A nanobody against a psyllid platelet-activating factor acetylhydrolase IB subunit beta-like protein

We begin with a nanobody resting on a mostly helical face of its target, the platelet-activating factor acetylhydrolase IB subunit beta-like protein from Psyllidae. Every structure and outcome here is a computer prediction, with nothing measured at the bench.

The target sequence: MSQHEQHLLLAKESEPDVIFIGDTVLNYLGQTQTWRELFEPLHCINFSIGFEKIQNTLWRIEDGILDNIKPKVVVILVGSNNVSDSPENIADGIIELVRVVQSKLPSAYIVLTELLPRGRNRNPLWEKFFAVNKLLK

The starting nanobody: QVQLQESGGGLVQPGGSLRLSCAASGTTVKNSYLGWYRQAPGKERELVASILSRGSTFYAESVEGRFTISRDNVKNTLYLQMNSLKPEDTAMYYCRDIYRKSWGQGTQVTVSS

Predicted starting complex, target first:
Amino acid sequence: MSQHEQHLLLAKESEPDVIFIGDTVLNYLGQTQTWRELFEPLHCINFSIGFEKIQNTLWRIEDGILDNIKPKVVVILVGSNNVSDSPENIADGIIELVRVVQSKLPSAYIVLTELLPRGRNRNPLWEKFFAVNKLLK
Amino acid sequence: QVQLQESGGGLVQPGGSLRLSCAASGTTVKNSYLGWYRQAPGKERELVASILSRGSTFYAESVEGRFTISRDNVKNTLYLQMNSLKPEDTAMYYCRDIYRKSWGQGTQVTVSS
């Protein structure tokens, strides 16, 4: 059973107050002791899948992971793997994802998280993520 | 009532090109979230390319650099330009209005020597 299929089942059987939608960064958060101690007791579900690009996350939402839940808060961090896309393309993809989430969950409060720097030192990817974050204002 | 009609498929040799068209009615392609999907025999339908409401485009890794999605707002038509075609691109190709979950009937692309 794929991780997406597991998430679809979980969504049908749960009433989460907070959900997380993301890729590698948020997926790793869900594997930490911090997640188990602080977020699970608060009725949080992490729908993040590692190594996804924005277009993959958009597809999963359209495939129904949000259709049977009414969370109060949605935390979003996507785009970290779209390394070949322009900053404008990444920003547009993030904006579209937020619009889809808002359309499916009109009462939810959306927390859009900035892209995080990757690598030890300032590098071209760091500059790309900075540009995306600036476009999202 | 959204209707989507694909055309432009056919038989082509490896390395060849095709342009698929998807004529839309009951909706406009301008500012819509649209995509091309494909389904090979015995496989699940997969996203190939999408064009977002703001015009940005995204591609599956398997077609990046070879395929280009675009739209013509005057003709109300979505396109998929397919270059450097490979046998593994053989599939039924569908266009979709993703927000309305509408599908076209499909057009067959066969890449064979």
């Amino acid at each position: 059973m794929s991780q997406h299929e597991q998430h679809l089942l979980l969504a049908k059987e749960s009433e989460p107050d907070v959900i997380f939608i993301g890729d590698t960064v948020l997926n790793y958060l869900g594997q930490t002791q911090t997640w188990r101690e602080l977020f699970e007791p608060l009725h949080c579900i992490n729908f993040s899948i590692g190594f996804e690009k924005i277009q993959n996350t958009l597809w999963r939402i359209e495939d129904g992971i949000l259709d049977n839940i009414k969370p109060k808060v949605v935390v979003i961090l996507v785009g970290s793997n779209n390394v070949s896309d322009s900053p404008e393309n990444i920003a547009d993809g993030i904006i579209e994802l937020v619009r889809v989430v808002q359309s499916k969950l009109p009462s939810a409060y959306i927390v859009l998280t900035e892209l995080l720097p990757r690598g030890r030192n300032r590098n071209p990817l760091w500059e790309k993520f900075f540009a995306v974050n600036k476009l999202l204002k | 009532q959204v209707q989507l009609q694909e055309s432009g498929g056919g038989l082509v040799q490896p390395g060849g090109s095709l342009r698929l068209s998807c004529a839309a009615s009951g909706t406009t392609v301008k500012n819509s979230y649209l995509g091309w999907y494909r389904q090979a025999p015995g496989k699940e339908r997969e996203l190939v390319a999408s064009i977002l409401s703001r015009g940005s485009t995204f591609y599956a890794e398997s077609v990046e650099g070879r395929f280009t999605i675009s739209r013509d707002n005057v003709k109300n038509t979505l396109y998929l330009q397919m270059n450097s075609l490979k046998p593994e691109d053989t599939a039924m190709y569908y266009c979709r209005d993703i927000y309305r979950k509408s599908w076209g009937q499909g057009t067959q692309v066969t890449v064979s020597s």

Residues are numbered sequentially along each chain, not by an antibody scheme. CDR2 makes many of the contacts, with L52, S53, R54, S56 and F58 lying along the target helix that carries N89, D92, G93 and E96. From CDR1, Y33 leans on target L58 and E96, while in CDR3, I98 meets target E62 and Y99 reaches target E96 and V100. Each round makes one mutation in the template, the best design so far, and is compared with it.

1. R100K exchanges one positive side chain for another in CDR3, where the arginine has no steady contact with the target. The variant ranks higher and becomes the template. The lysine has no steady partner either. Elsewhere, binder Y99 gains packing against target E96, and binder E61 loses a salt bridge to target K53. Any benefit is probably indirect, and the contacts do not settle its cause.

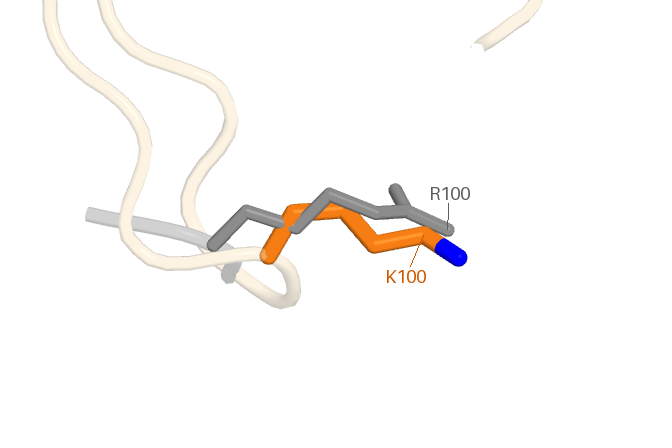
R100K, with no target residue near enough to draw; in these close-ups the old side chain is gray, the new one orange and target residues blue. Dashes in these pictures mark polar contacts in a single prediction; the description keeps to bonds found in a majority of the models.

2. S56Y puts an aromatic ring in CDR2, where the serine hydrogen-bonds to target N89 and D92 and nestles against both. It ranks far lower, and we keep serine. No reliable binding pose emerges. Tyrosine still has a hydroxyl, but likely holds it too far out to make the same bonds.

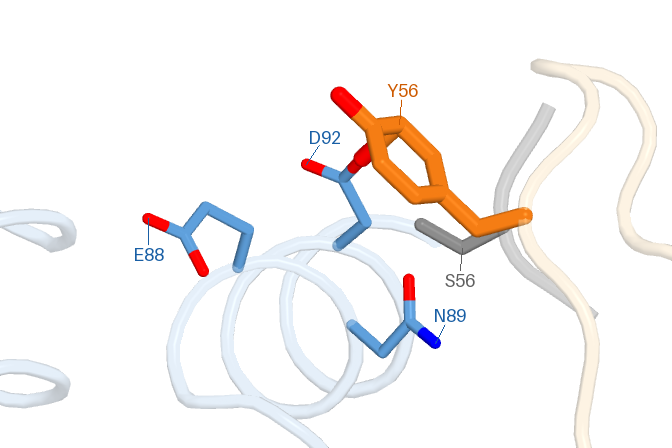
S56Y beside target E88, N89 and D92.

3. S56R offers that serine's partners, target N89 and D92, a long, positive side chain. This is predicted to impair binding severely, leaving the nanobody's placement uncertain. Arginine could in principle pair with the aspartate, but there may be no room for it so close to the helix.

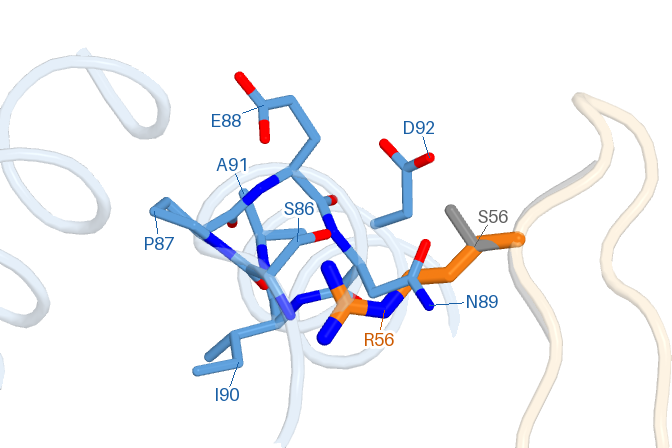
S56R superimposed on the template's pose, near target E88, N89 and D92.

4. L52R brings a positive charge to the CDR2 leucine that packs against target D92 and E96. The variant ranks much worse and is set aside. It has no dependable pose, despite the two acids nearby. The position may need compact, nonpolar packing more than an opposite charge.

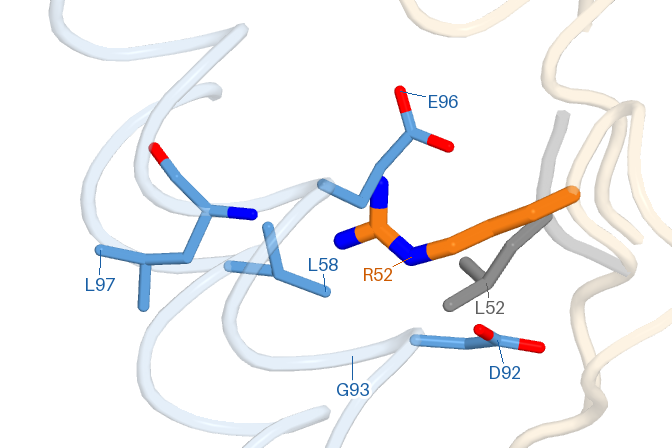
L52R superimposed on the template's pose, with target L58, D92, G93, E96 and L97.

5. Y33Q replaces the CDR1 ring that lies against target L58, E96 and V100 with a flexible amide. The change is computed to be highly unfavorable, so tyrosine stays. The complex can no longer be placed with confidence, plausibly because glutamine cannot cover the target's leucine and valine as a broad ring does.

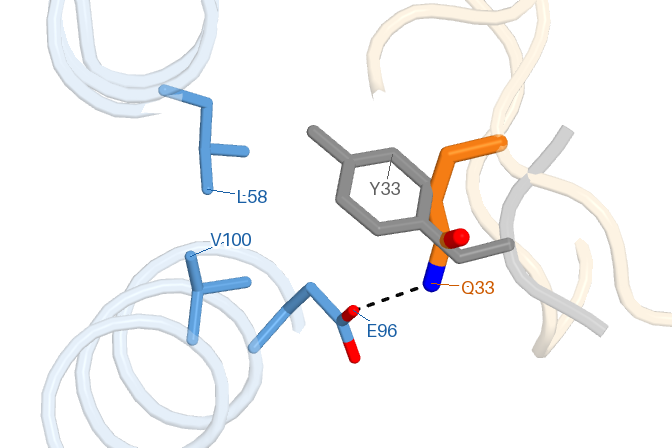
Y33Q with target L58, E96 and V100.

6. S53T adds a methyl group to a CDR2 serine that hydrogen-bonds to target E96 through both backbone and side chain. The ranking is about level, and the template is unchanged. Threonine keeps both bonds and adds some packing on that glutamate, suggesting that the methyl is tolerated but contributes little.

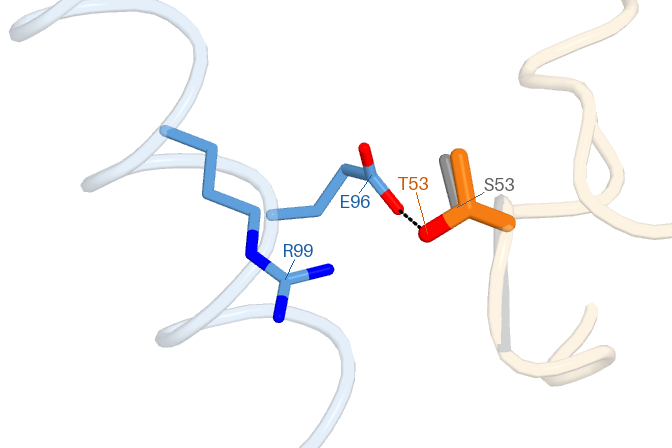
S53T beside target E96 and R99.

7. R96F swaps a CDR3 arginine, which only grazes target E62, for an uncharged ring. It ranks lower and is dropped. The phenylalanine just brushes target W59. Meanwhile, binder S53 loses both bonds to target E96, and binder Y33 loses its packing on target V100. The nanobody seems to shift, perhaps because of the ring's shape or the missing charge near the target's glutamate.

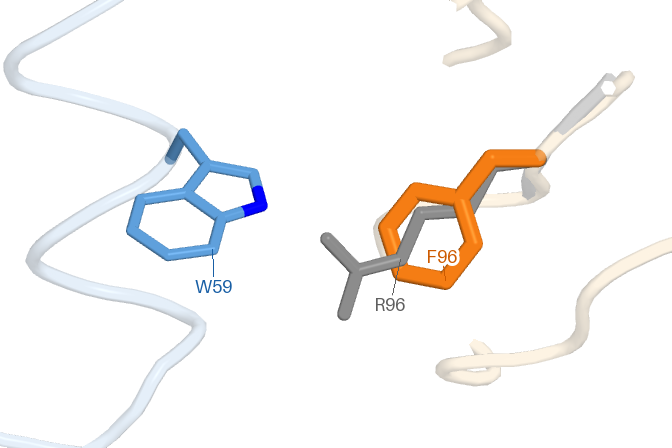
R96F near target W59, with the template superimposed on the variant's pose.

8. Y99F removes the hydroxyl from a CDR3 tyrosine that hydrogen-bonds to target E96 and packs against target E96, V100 and S103. This is predicted to impair binding, so we retain tyrosine. Phenylalanine rests on target R99, V100 and S103 but no longer engages the glutamate. The lost hydrogen bond is the likely cost.

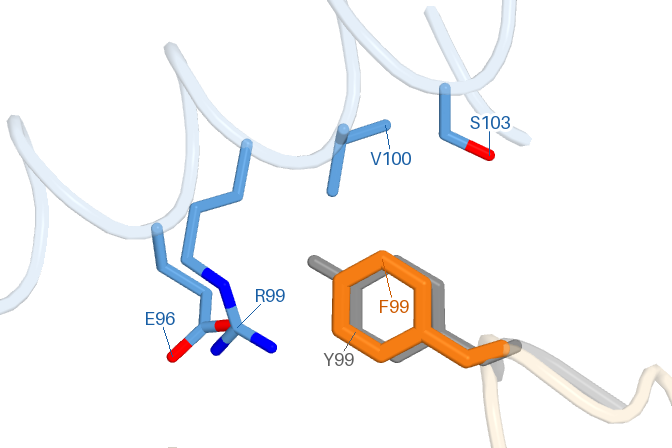
Y99F with target E96, R99, V100 and S103.

9. S56N places an amide where the serine bonds to target N89 and D92. The variant ranks far worse, and no trustworthy pose is found. Asparagine is a capable hydrogen bonder, so polarity alone appears insufficient: even its modest extra size may be too much.

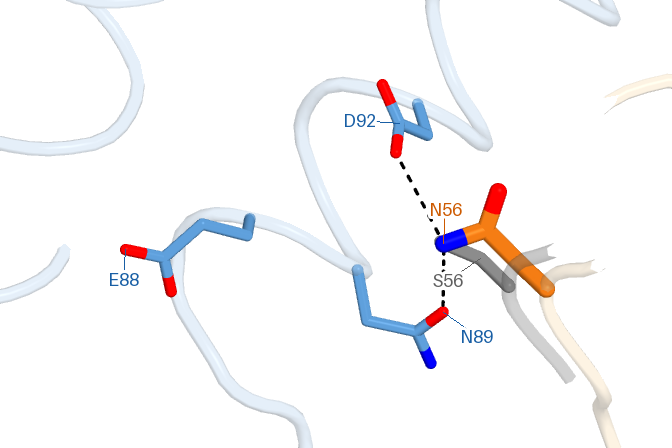
S56N beside target E88, N89 and D92.

10. S56M tries a flexible, nonpolar chain in place of the serine's hydrogen bonds to target N89 and D92. It is computed to be strongly unfavorable, again without a settled pose. Four larger replacements of differing chemistry now fare alike, pointing to a tight spot suited to serine's short hydroxyl.

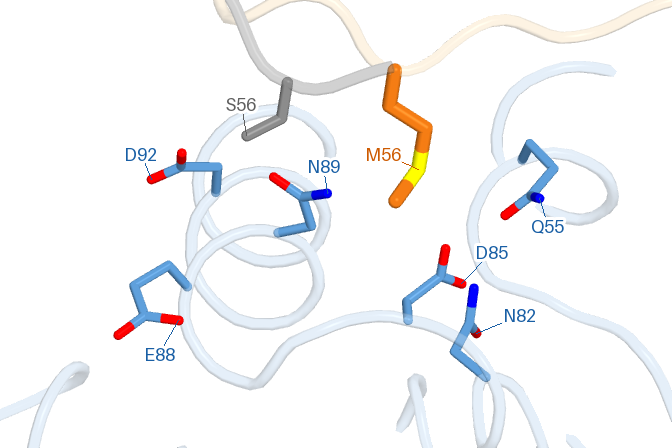
S56M with nearby target residues, including D85, N89 and D92.

11. Y99W enlarges the CDR3 ring that bonds to target E96 and lies on target V100 and S103. It ranks much lower and is not kept. The prediction gives no clear docking arrangement. Tryptophan can donate a hydrogen bond, but from a different position on a bulkier ring, so it probably cannot reproduce tyrosine's fit.

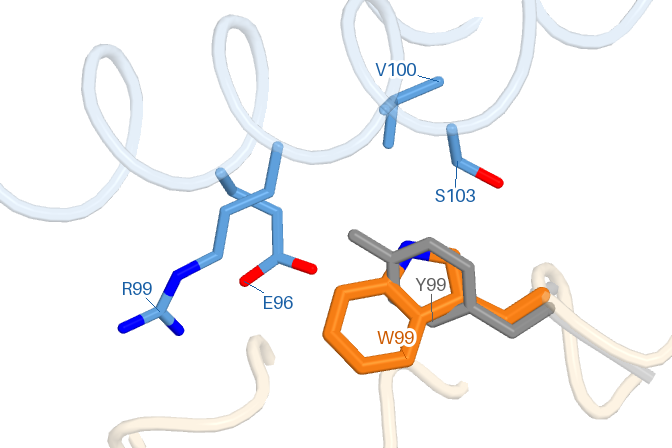
Y99W with target E96, R99, V100 and S103.

12. L52V shortens the CDR2 leucine that sits against target D92 and E96. This is predicted to improve binding, and the template now carries it alongside R100K. Valine touches the same two residues, so no new contact explains the gain. Given the arginine result, a compact nonpolar group may simply fit more easily against the helix.

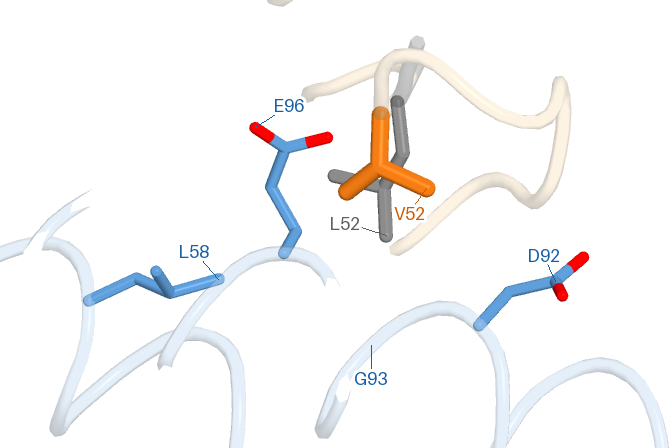
L52V with target L58, D92, G93 and E96.

13. F58L trades an aromatic ring for a branched chain in CDR2, where phenylalanine packs on target Q55, N89 and G93. The variant ranks far lower and lacks a convincing pose. Glycine leaves a helix's surface exposed, and a flat ring may cover that patch in a way leucine cannot.

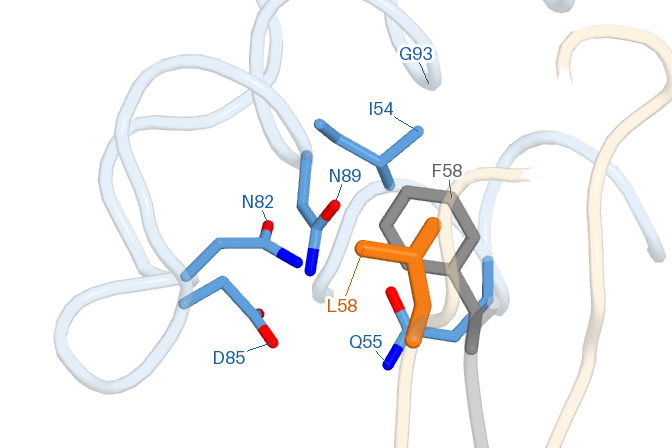
F58L with surrounding target residues, including Q55, N89 and G93.

14. F58Y adds a hydroxyl to the same ring, which lies over target Q55, N89 and G93. The mutation is computed to be unfavorable, and phenylalanine remains. Tyrosine still packs on target Q55 and G93 and hydrogen-bonds to the backbone of target N89 and G93, but its packing on N89 is gone. Those bonds may not repay the cost of burying a hydroxyl and disturbing the ring's fit.

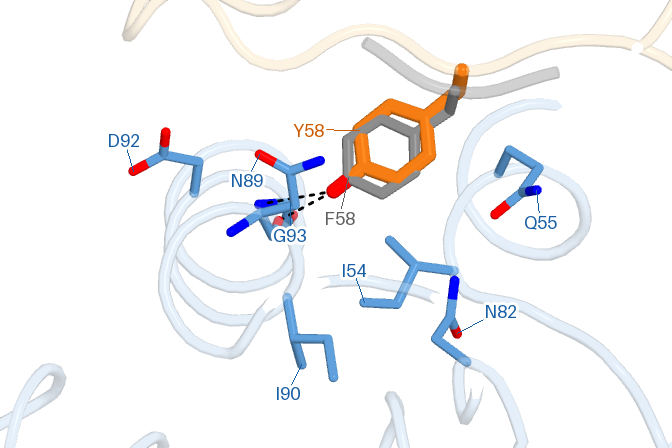
F58Y with surrounding target residues, including Q55, N89 and G93.

15. I98V trims one carbon from the CDR3 isoleucine that packs against target E62. The variant ranks better and becomes the template. Valine keeps that contact, and others appear: framework Y37 meets target W59, framework L47 meets target Q55, and binder Y99 hydrogen-bonds to the backbone of target V100. The smaller side chain may let the nanobody settle closer.

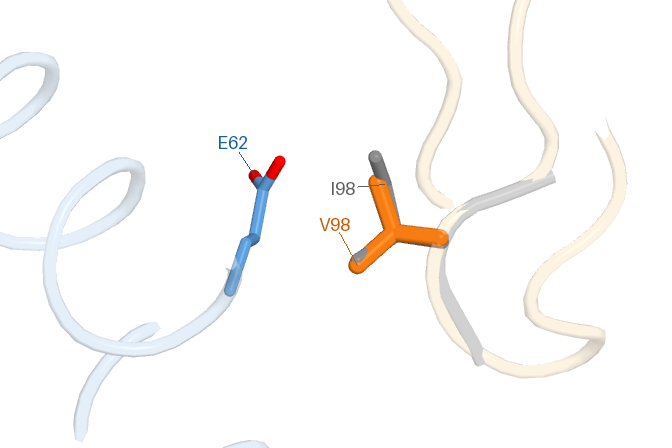
I98V beside target E62.

16. S53T returns on this newer template, where the serine still makes its two hydrogen bonds to target E96. It ranks about the same, so serine stays. Threonine preserves both bonds, while binder Y99 loses its bond to the backbone of target V100. Either small hydroxyl side chain appears to serve here.

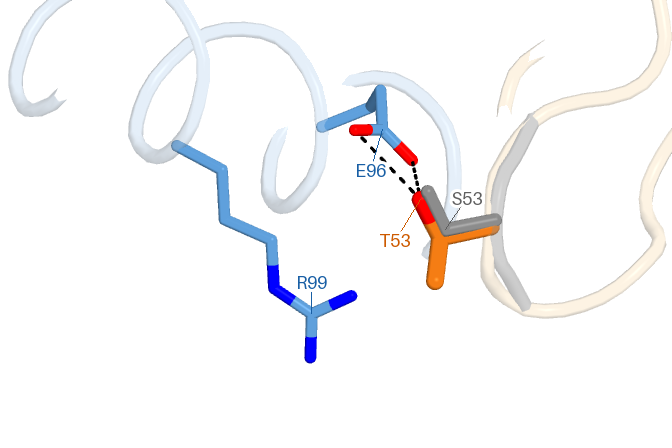
S53T in the newer template, beside target E96 and R99.

The best design carries R100K, L52V and I98V. It ranks far higher than the starting nanobody, though its predicted interface is only moderately confident.

The final sequence: QVQLQESGGGLVQPGGSLRLSCAASGTTVKNSYLGWYRQAPGKERELVASIVSRGSTFYAESVEGRFTISRDNVKNTLYLQMNSLKPEDTAMYYCRDVYKKSWGQGTQVTVSS

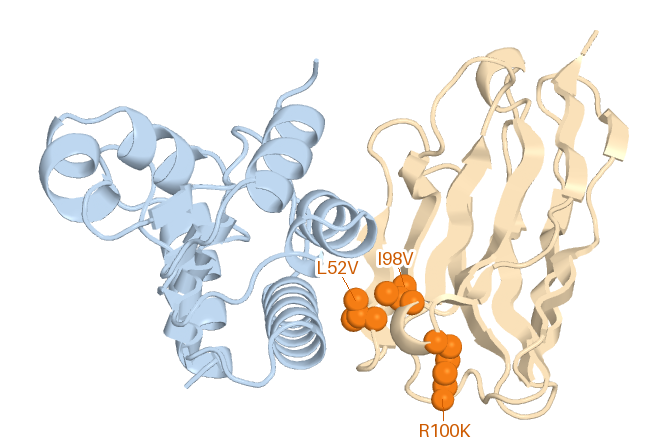
The whole final complex, with the target pale blue, the binder pale orange and the side chains that differ from the start as orange spheres.

So what does this target want? The predictions favor a close fit along the helix bearing target N89, D92, G93 and E96. On the binder, that means serine at 56 to bond with target N89 and D92, phenylalanine at 58 over target G93, and a compact valine at 52. Target E96 is a hub for hydrogen bonds, served by serine or threonine at binder position 53 and tyrosine at 99. Binder R54 pairs with target D92, although no round tests it.

On the neighboring patch, the predictions favor tyrosine at binder position 33, spanning target L58 and V100, along with valine at 98 and arginine at 96. All three meet target E62 in the final model, the arginine through a salt bridge. Lysine is preferred to arginine at binder position 100, for reasons that remain unclear.

They disfavor larger side chains at binder position 56, arginine at 52, phenylalanine at 96, loss of the ring at 33 or 58, and aromatic swaps at 58 or 99. On this surface, modest trimming of aliphatic side chains is predicted to help more than added bulk or extra positive charge near the target's acids.